# Shaping a minibinder along the edge of an SCP domain

The surface this binder covers is an exposed β-strand, flanked by helices and loops that offer aromatic rings, histidines and a few charges. It belongs to an SCP domain-containing protein from Bacteroidota. All structures here are computed, so every effect on binding is a prediction, not a measurement.

Target sequence: MIRLSQLIILLALLAACHKEGGITRDIKTEMLTAVNTLRQTGCTCGDTFMPPVEPLLWNDTLAMAALEHARDMDAHNYFSHISPGGTSPIQRTMALGYSGNYVTENIARGFSSLDPVMEAWKESEDHCKAMMDPLQTHLGAGNVDTYWVQEFGRE

Starting binder sequence: EEELEEEEYNLFMNPDGTPYLLIARRLVTRDGSPYYAMERMEADDPDFREEYRKYLRELRRRRRRQ

Here is the predicted structure of the unmutated complex.
Amino acid sequence: MIRLSQLIILLALLAACHKEGGITRDIKTEMLTAVNTLRQTGCTCGDTFMPPVEPLLWNDTLAMAALEHARDMDAHNYFSHISPGGTSPIQRTMALGYSGNYVTENIARGFSSLDPVMEAWKESEDHCKAMMDPLQTHLGAGNVDTYWVQEFGRE
Amino acid sequence: EEELEEEEYNLFMNPDGTPYLLIARRLVTRDGSPYYAMERMEADDPDFREEYRKYLRELRRRRRRQ
Repeated sequence: MIRLSQLIILLALLAACHKEGGITRDIKTEMLTAVNTLRQTGCTCGDTFMPPVEPLLWNDTLAMAALEHARDMDAHNYFSHISPGGTSPIQRTMALGYSGNYVTENIARGFSSLDPVMEAWKESEDHCKAMMDPLQTHLGAGNVDTYWVQEFGRE
Repeated sequence: EEELEEEEYNLFMNPDGTPYLLIARRLVTRDGSPYYAMERMEADDPDFREEYRKYLRELRRRRRRQ
């Protein structure tokens, strides 16, 4: 017969070894709209006025790469453009079949919703310029818990 | 391996009066491509004290250049 104390210990051990995967949100429409609002109106990045540029198109391969990287950062508790396996943003997008050749990446950690992360990126000269880059044509993005990834590419 | 090329610290206050840091980093990979990272760090983060010291050092450097 299994005693109640043995069952409690077994359940506690199972709970201690279990880690839930991060919460994933579908952010496609909100992210694309937010970035394209900046692009279509123009904005000032740092001290540089960035005039209006063409809106980006969503790319599912860039989005998959972004989501997988956000998931990997959350699952393995790190914050870096380079995975522990040594892969870079362009390598990850190419491994998924992305055919573009100019890949740039914005990442963020510590944000629980889109509006705060977009404001923080907009107020950062480098991040803002990455979103406003006239050479970029496509966007993919992903969010897992507090991790956010934007992949930009040119096709 | 990525290399840190630039970082910028800014201190803000939450509505409840607790502080947080926004830390912007420009990083380059071995292939020379720049990538950009933004970290929001709340005061209860175990690394906050260390990053806050870096903010204070940067603030002193800014004052000396002025």

The 66-residue binder lays its third strand alongside the target's strand, pairing the backbones of binder Y36, M38 and R40 with target E105, I107 and R109. Its first and second strands add contacts around this seam. Each variant is compared with the parent, meaning the best design so far.

## The middle of the paired strand

Binder A37 rests against target F79 and I107, and its backbone hydrogen-bonds to target H127. What happens when A37W puts a tryptophan there?

The variant ranks far lower and cannot be placed reliably on the target. The space around alanine's methyl group is probably too tight for an indole.

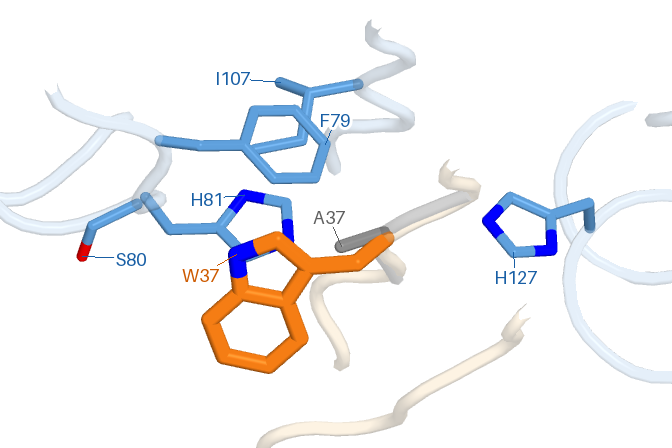
A37W beside target F79, I107 and H127, with the old side chain in gray, the new one in orange and target residues in blue. Only one of the repeated predictions is pictured each time, with dashes for its possible hydrogen bonds; the text goes by what most predictions agree on, which may be fewer bonds.

The ring of binder Y36 lies against target D126, H127 and A130. How does Y36I, a swap to a branched aliphatic side chain, compare?

It ranks far below the parent. The backbone pairing survives, but the contact with target A130 goes, as does a hydrogen bond from binder E2 to target S80, despite some new contacts elsewhere. Isoleucine may fit this helix surface less comfortably than a flat ring.

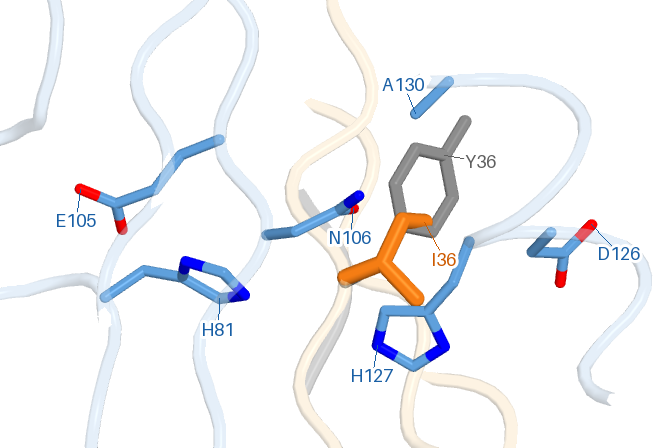
Y36I with target D126, H127 and A130.

Binder A37 touches target F79 and I107, binder E39 forms a salt bridge with target R109, and binder R40 lies over target G110 and F111. What do A37V, E39R and R40Q do together?

They rank far lower, with no dependable binding pose. An arginine facing target R109 could turn attraction into repulsion, and valine could crowd position 37, but the swaps cannot be judged separately.

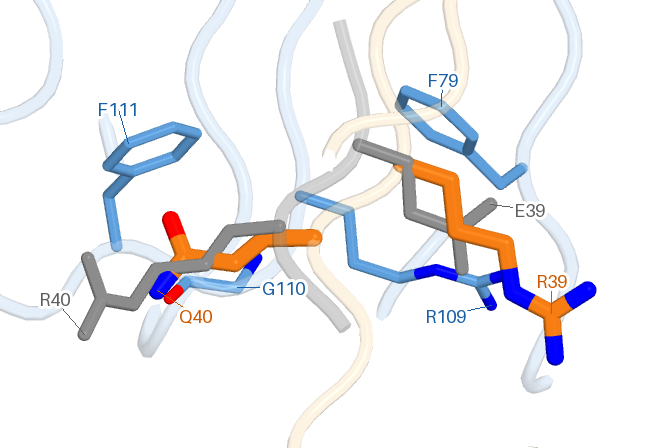
R40Q and E39R laid onto the parent's pose, near target F79, R109, G110 and F111.

Binder M38 reaches into a pocket lined by target A108, F111, A120, W121 and H127. Where does the similarly hydrophobic M38L land?

Lower than the parent. Leucine keeps the backbone pairing and most of the pocket contacts but loses target A108. Methionine's flexible, unbranched chain likely follows the pocket more closely.

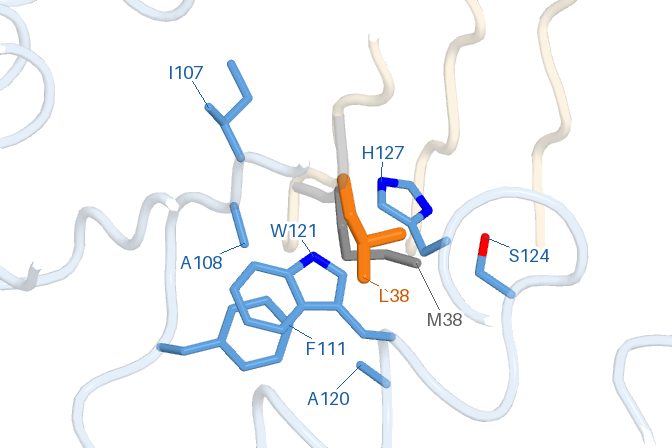
M38L among target A108, F111, A120, W121 and H127.

Binder Y35 contacts target H81, P89, T104 and E105. What follows from Y35P?

The design falls far lower, and its position on the target becomes uncertain. Proline lacks an amide hydrogen and restricts the backbone, which plausibly distorts the strand just where pairing begins.

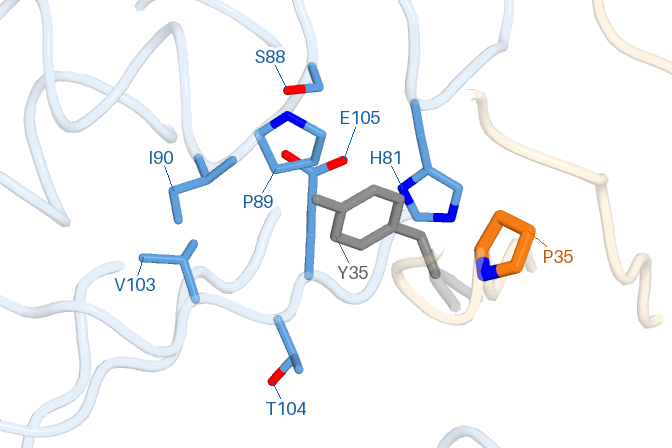
Y35P near target H81, P89, T104 and E105.

Back beside target F79 and I107, what comes of giving binder A37 a hydroxyl with A37S?

This variant ranks higher and becomes the parent. Serine keeps alanine's contacts, while binder P34 now meets target T104 and binder E2 loses its hydrogen bond to target S80. Serine seems small enough for the site, though these contacts do not explain the gain.

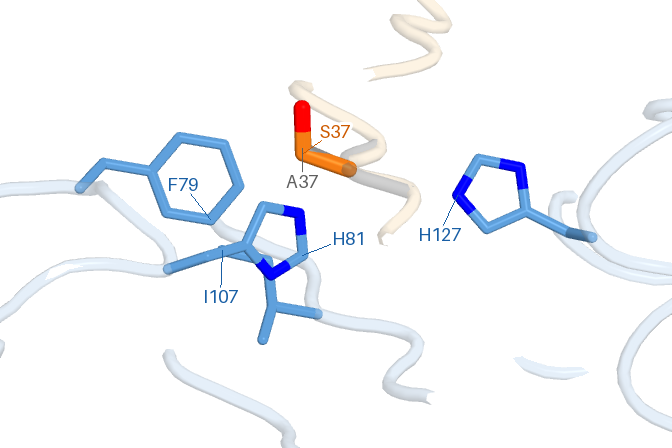
A37S with target F79, H81, I107 and H127.

## The pocket and its neighbors

Binder A24 only grazes target S124 and H127, binder Y35 lies by target H81 and P89, and binder M38 fills the pocket. How does the combination of A24N, Y35S and M38Y fare?

It ranks far lower and yields no convincing complex. A rigid ring in methionine's place is a reasonable suspect, although either of the other swaps may contribute.

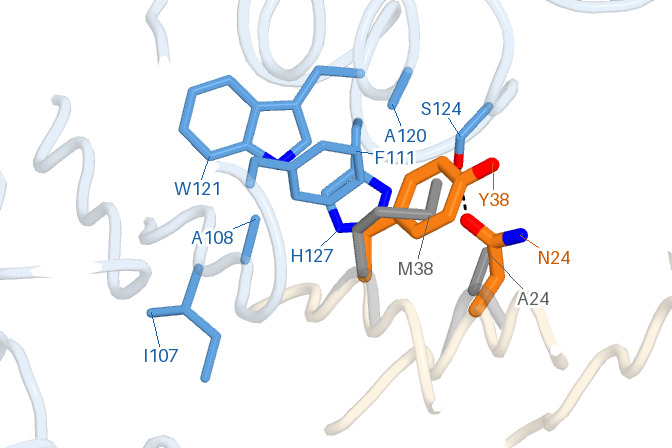
M38Y and A24N near target F111, W121, S124 and H127.

What if M38D places an aspartate where binder M38 meets target A108, F111 and W121?

The ranking is again far lower, with no settled pose. Burying a short, charged side chain in a largely nonpolar pocket would cost it its water and leave space unfilled, which likely accounts for the drop.

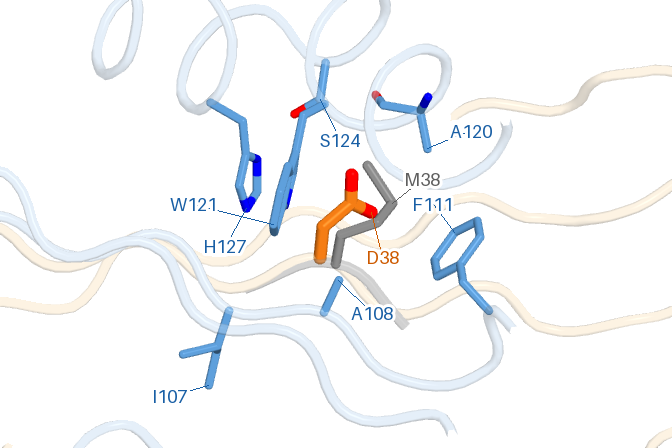
M38D among target A108, F111, A120 and W121.

Y36G removes the binder side chain that covers target D126, H127 and A130. How does the design respond?

It ranks lower. The backbone hydrogen bonds persist, but the packing against the helix disappears, suggesting that the ring adds to what strand pairing supplies. Isoleucine cost its own parent more, so lost packing alone probably does not explain that earlier result.

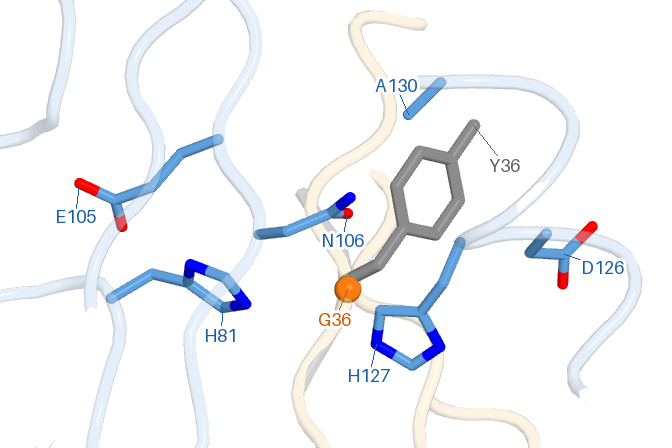
Y36G beside target D126, H127 and A130.

Binder E39 touches target F79 and pairs its charge with target R109. What is the effect of shortening it through E39D?

The variant ranks about the same, and the parent stays. Aspartate keeps both interactions, though binder M38 loses touch with target W121. The negative charge may matter more here than the length of the chain carrying it.

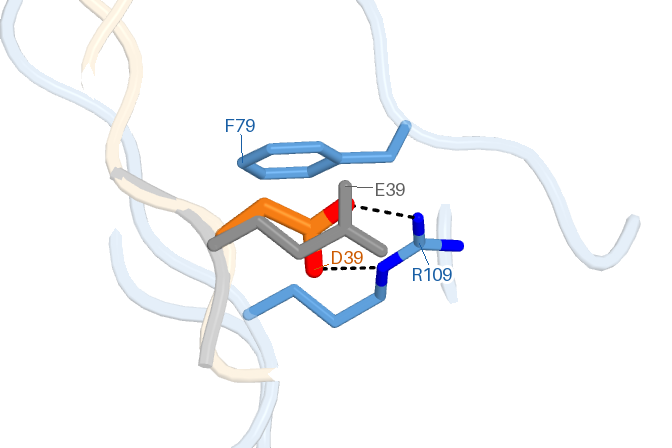
E39D with target F79 and R109.

Binder Y36 covers the helix around target H127, binder S37 sits by target F79 and I107, and binder R40 meets target G110 and F111. Where do Y36S, S37W and R40M take the design?

Far lower, to a variant with no trustworthy placement. Tryptophan at 37 had this effect alone and may be enough again, with the loss of the ring at 36 possibly adding to it.

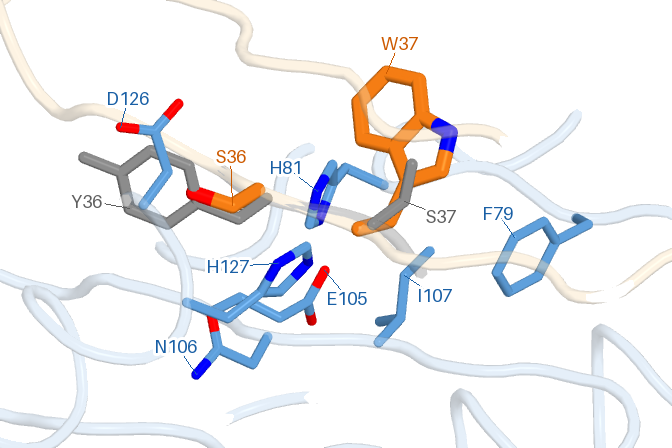
Y36S and S37W near target F79, I107, D126 and H127.

Binder Y35 spreads over target H81, P89, T104 and E105. What does Y35N, a swap to a small polar amide, bring?

A higher rank, and the swap is carried forward. Asparagine gives up target P89 and T104 but hydrogen-bonds to the backbone of target E105. Binder E2 also regains its bond to target S80 and touches target H81. A well-placed polar bond appears to be worth more here than broad ring contact.

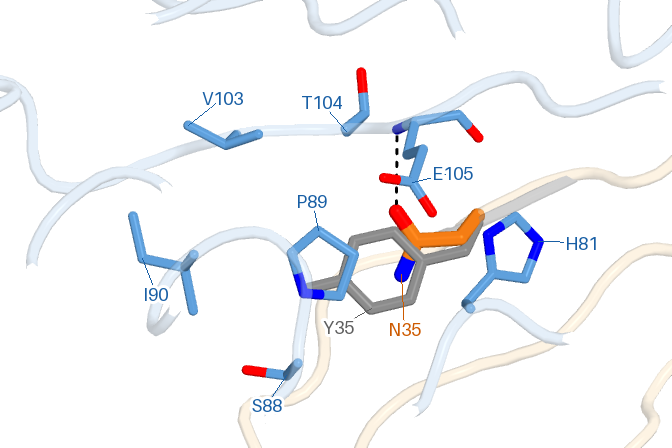
Y35N with target H81, P89, T104 and E105.

Binder M38 still sits among target A108, F111, A120, W121 and H127. How does M38Y behave as a single swap?

It ranks far lower, and no reliable pose emerges. Tyrosine is probably too bulky and stiff for the pocket, which supports the suspicion raised by the earlier triple swap containing it.

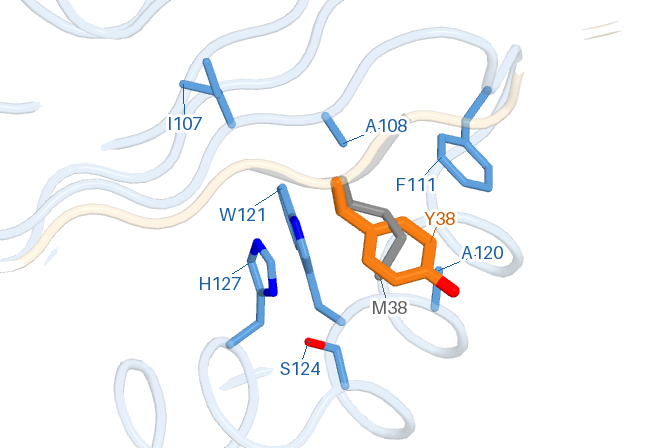
M38Y among target A108, F111, A120, W121 and H127.

## From the rim back to the pocket

Binder L27 touches target H81, binder S33 brushes target Y102 and V103, and binder Y36 lies on target D126, H127 and A130. What results from L27Y, S33V and Y36F together?

The variant ranks higher, and all three swaps pass into the parent. Binder Y27 stays against target H81, V33 settles on target Y102, and F36 keeps tyrosine's contacts, so that hydroxyl seems dispensable. Binder E2 loses its bond to target S80, and N35 its packing on target E105. Better nonpolar packing may explain the gain, but no single swap can be credited.

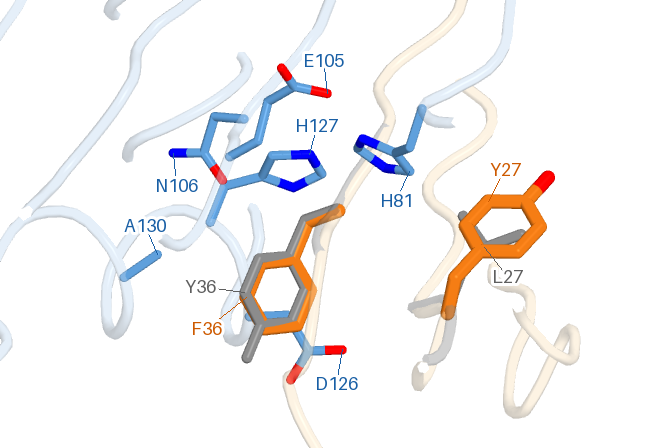
Y36F and L27Y near target H81, D126, H127 and A130.

Binder N35 now touches target H81 and bonds to the backbone of target E105. What does the extra methylene of N35Q do?

The rank hardly moves, so asparagine stays. Glutamine keeps those contacts, reaches target P89 and adds a hydrogen bond to the backbone of target V103. The cost of ordering a longer side chain may offset these additions.

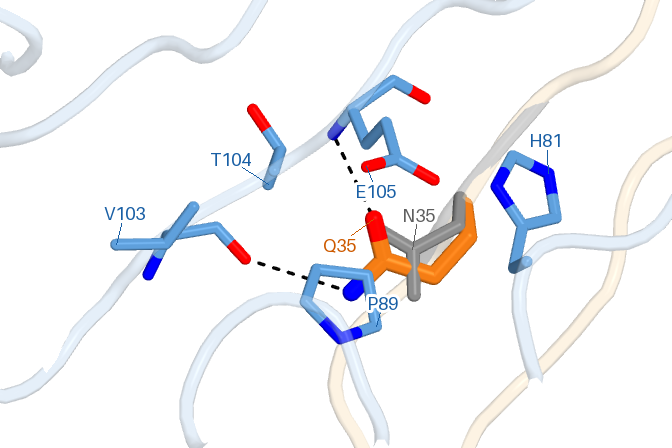
N35Q with target H81, P89, V103 and E105.

Binder E1, at the tip of the chain, has no lasting contact with the target. How does E1Y compare?

It ranks roughly level with the parent and is not kept. The tyrosine only skims target I82, probably too loosely to matter.

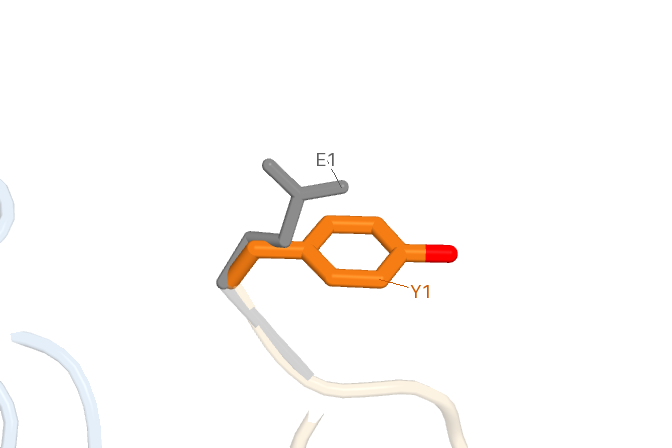
Close-up of the binder swap E1Y.

Binder P34 leans on target T104. What happens when P34V trades it for valine?

The ranking is essentially unchanged, and proline remains. Valine makes only faint contact with target T104, and binder R26 stops packing against target D126. Neither packing contact appears to be decisive.

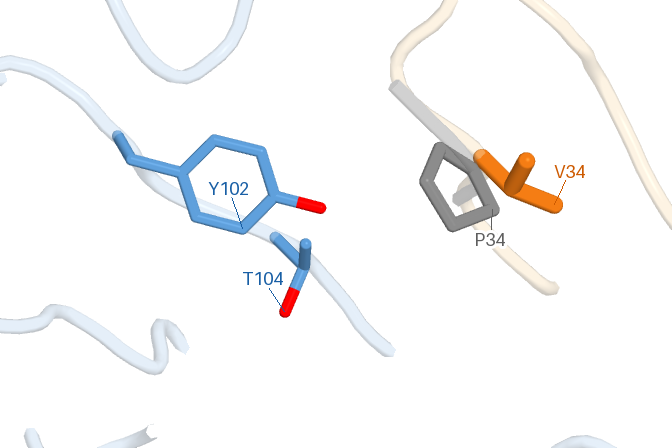
P34V beside target Y102 and T104.

The parent now carries Y27, V33 and F36, while its M38 occupies the same pocket by target A108 and W121. How does M38Y fare in this setting?

It ranks lower, though this time a pose can be read. Tyrosine keeps the backbone pairing and touches target F111, A120, S124 and H127, but misses A108 and W121, and binder L22 loses target F111. The ring seems to sit toward the pocket's mouth, unable to follow methionine inside.

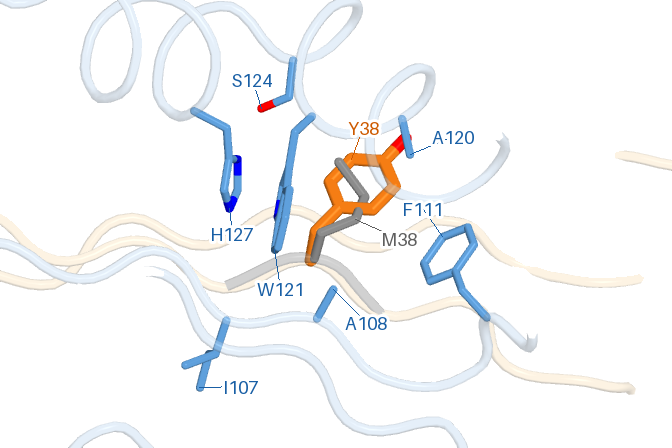
M38Y with target A108, F111, W121, S124 and H127.

## The interface as a whole

The best design carries L27Y, S33V, Y35N, Y36F and A37S. It ranks far higher than the starting binder, and its interface is predicted with confidence.

Final binder sequence: EEELEEEEYNLFMNPDGTPYLLIARRYVTRDGVPNFSMERMEADDPDFREEYRKYLRELRRRRRRQ

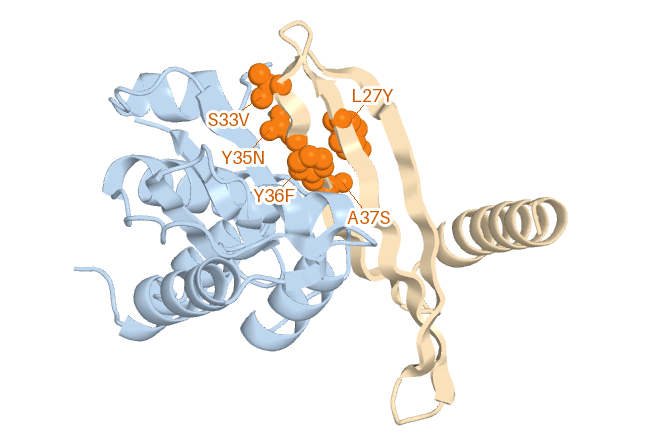
The final complex, with the target in pale blue, the binder in pale orange and side chains that differ from the start as orange spheres.

The predictions favor a binder strand whose positions 36, 38 and 40 pair with the backbone of target E105, I107 and R109. Along it, they prefer an amide side chain at 35 to bond with the target's backbone, an aromatic ring at 36 against the helix, and a small residue at 37, with serine ahead of alanine. Methionine at 38 outranks every replacement tried in the pocket. Either acidic residue at 39 serves opposite target R109, while arginine at 40 covers target G110 and F111 but is never changed alone. Tyrosine at 27 and valine at 33 are favored only as a set with F36, and positions 1 and 34 tolerate the swaps tried.

The same predictions argue against proline at 35, isoleucine or glycine at 36, a bulky ring at 37, and leucine, aspartate or tyrosine at 38. A positive charge at 39 is also suspect, though it appears only alongside other swaps.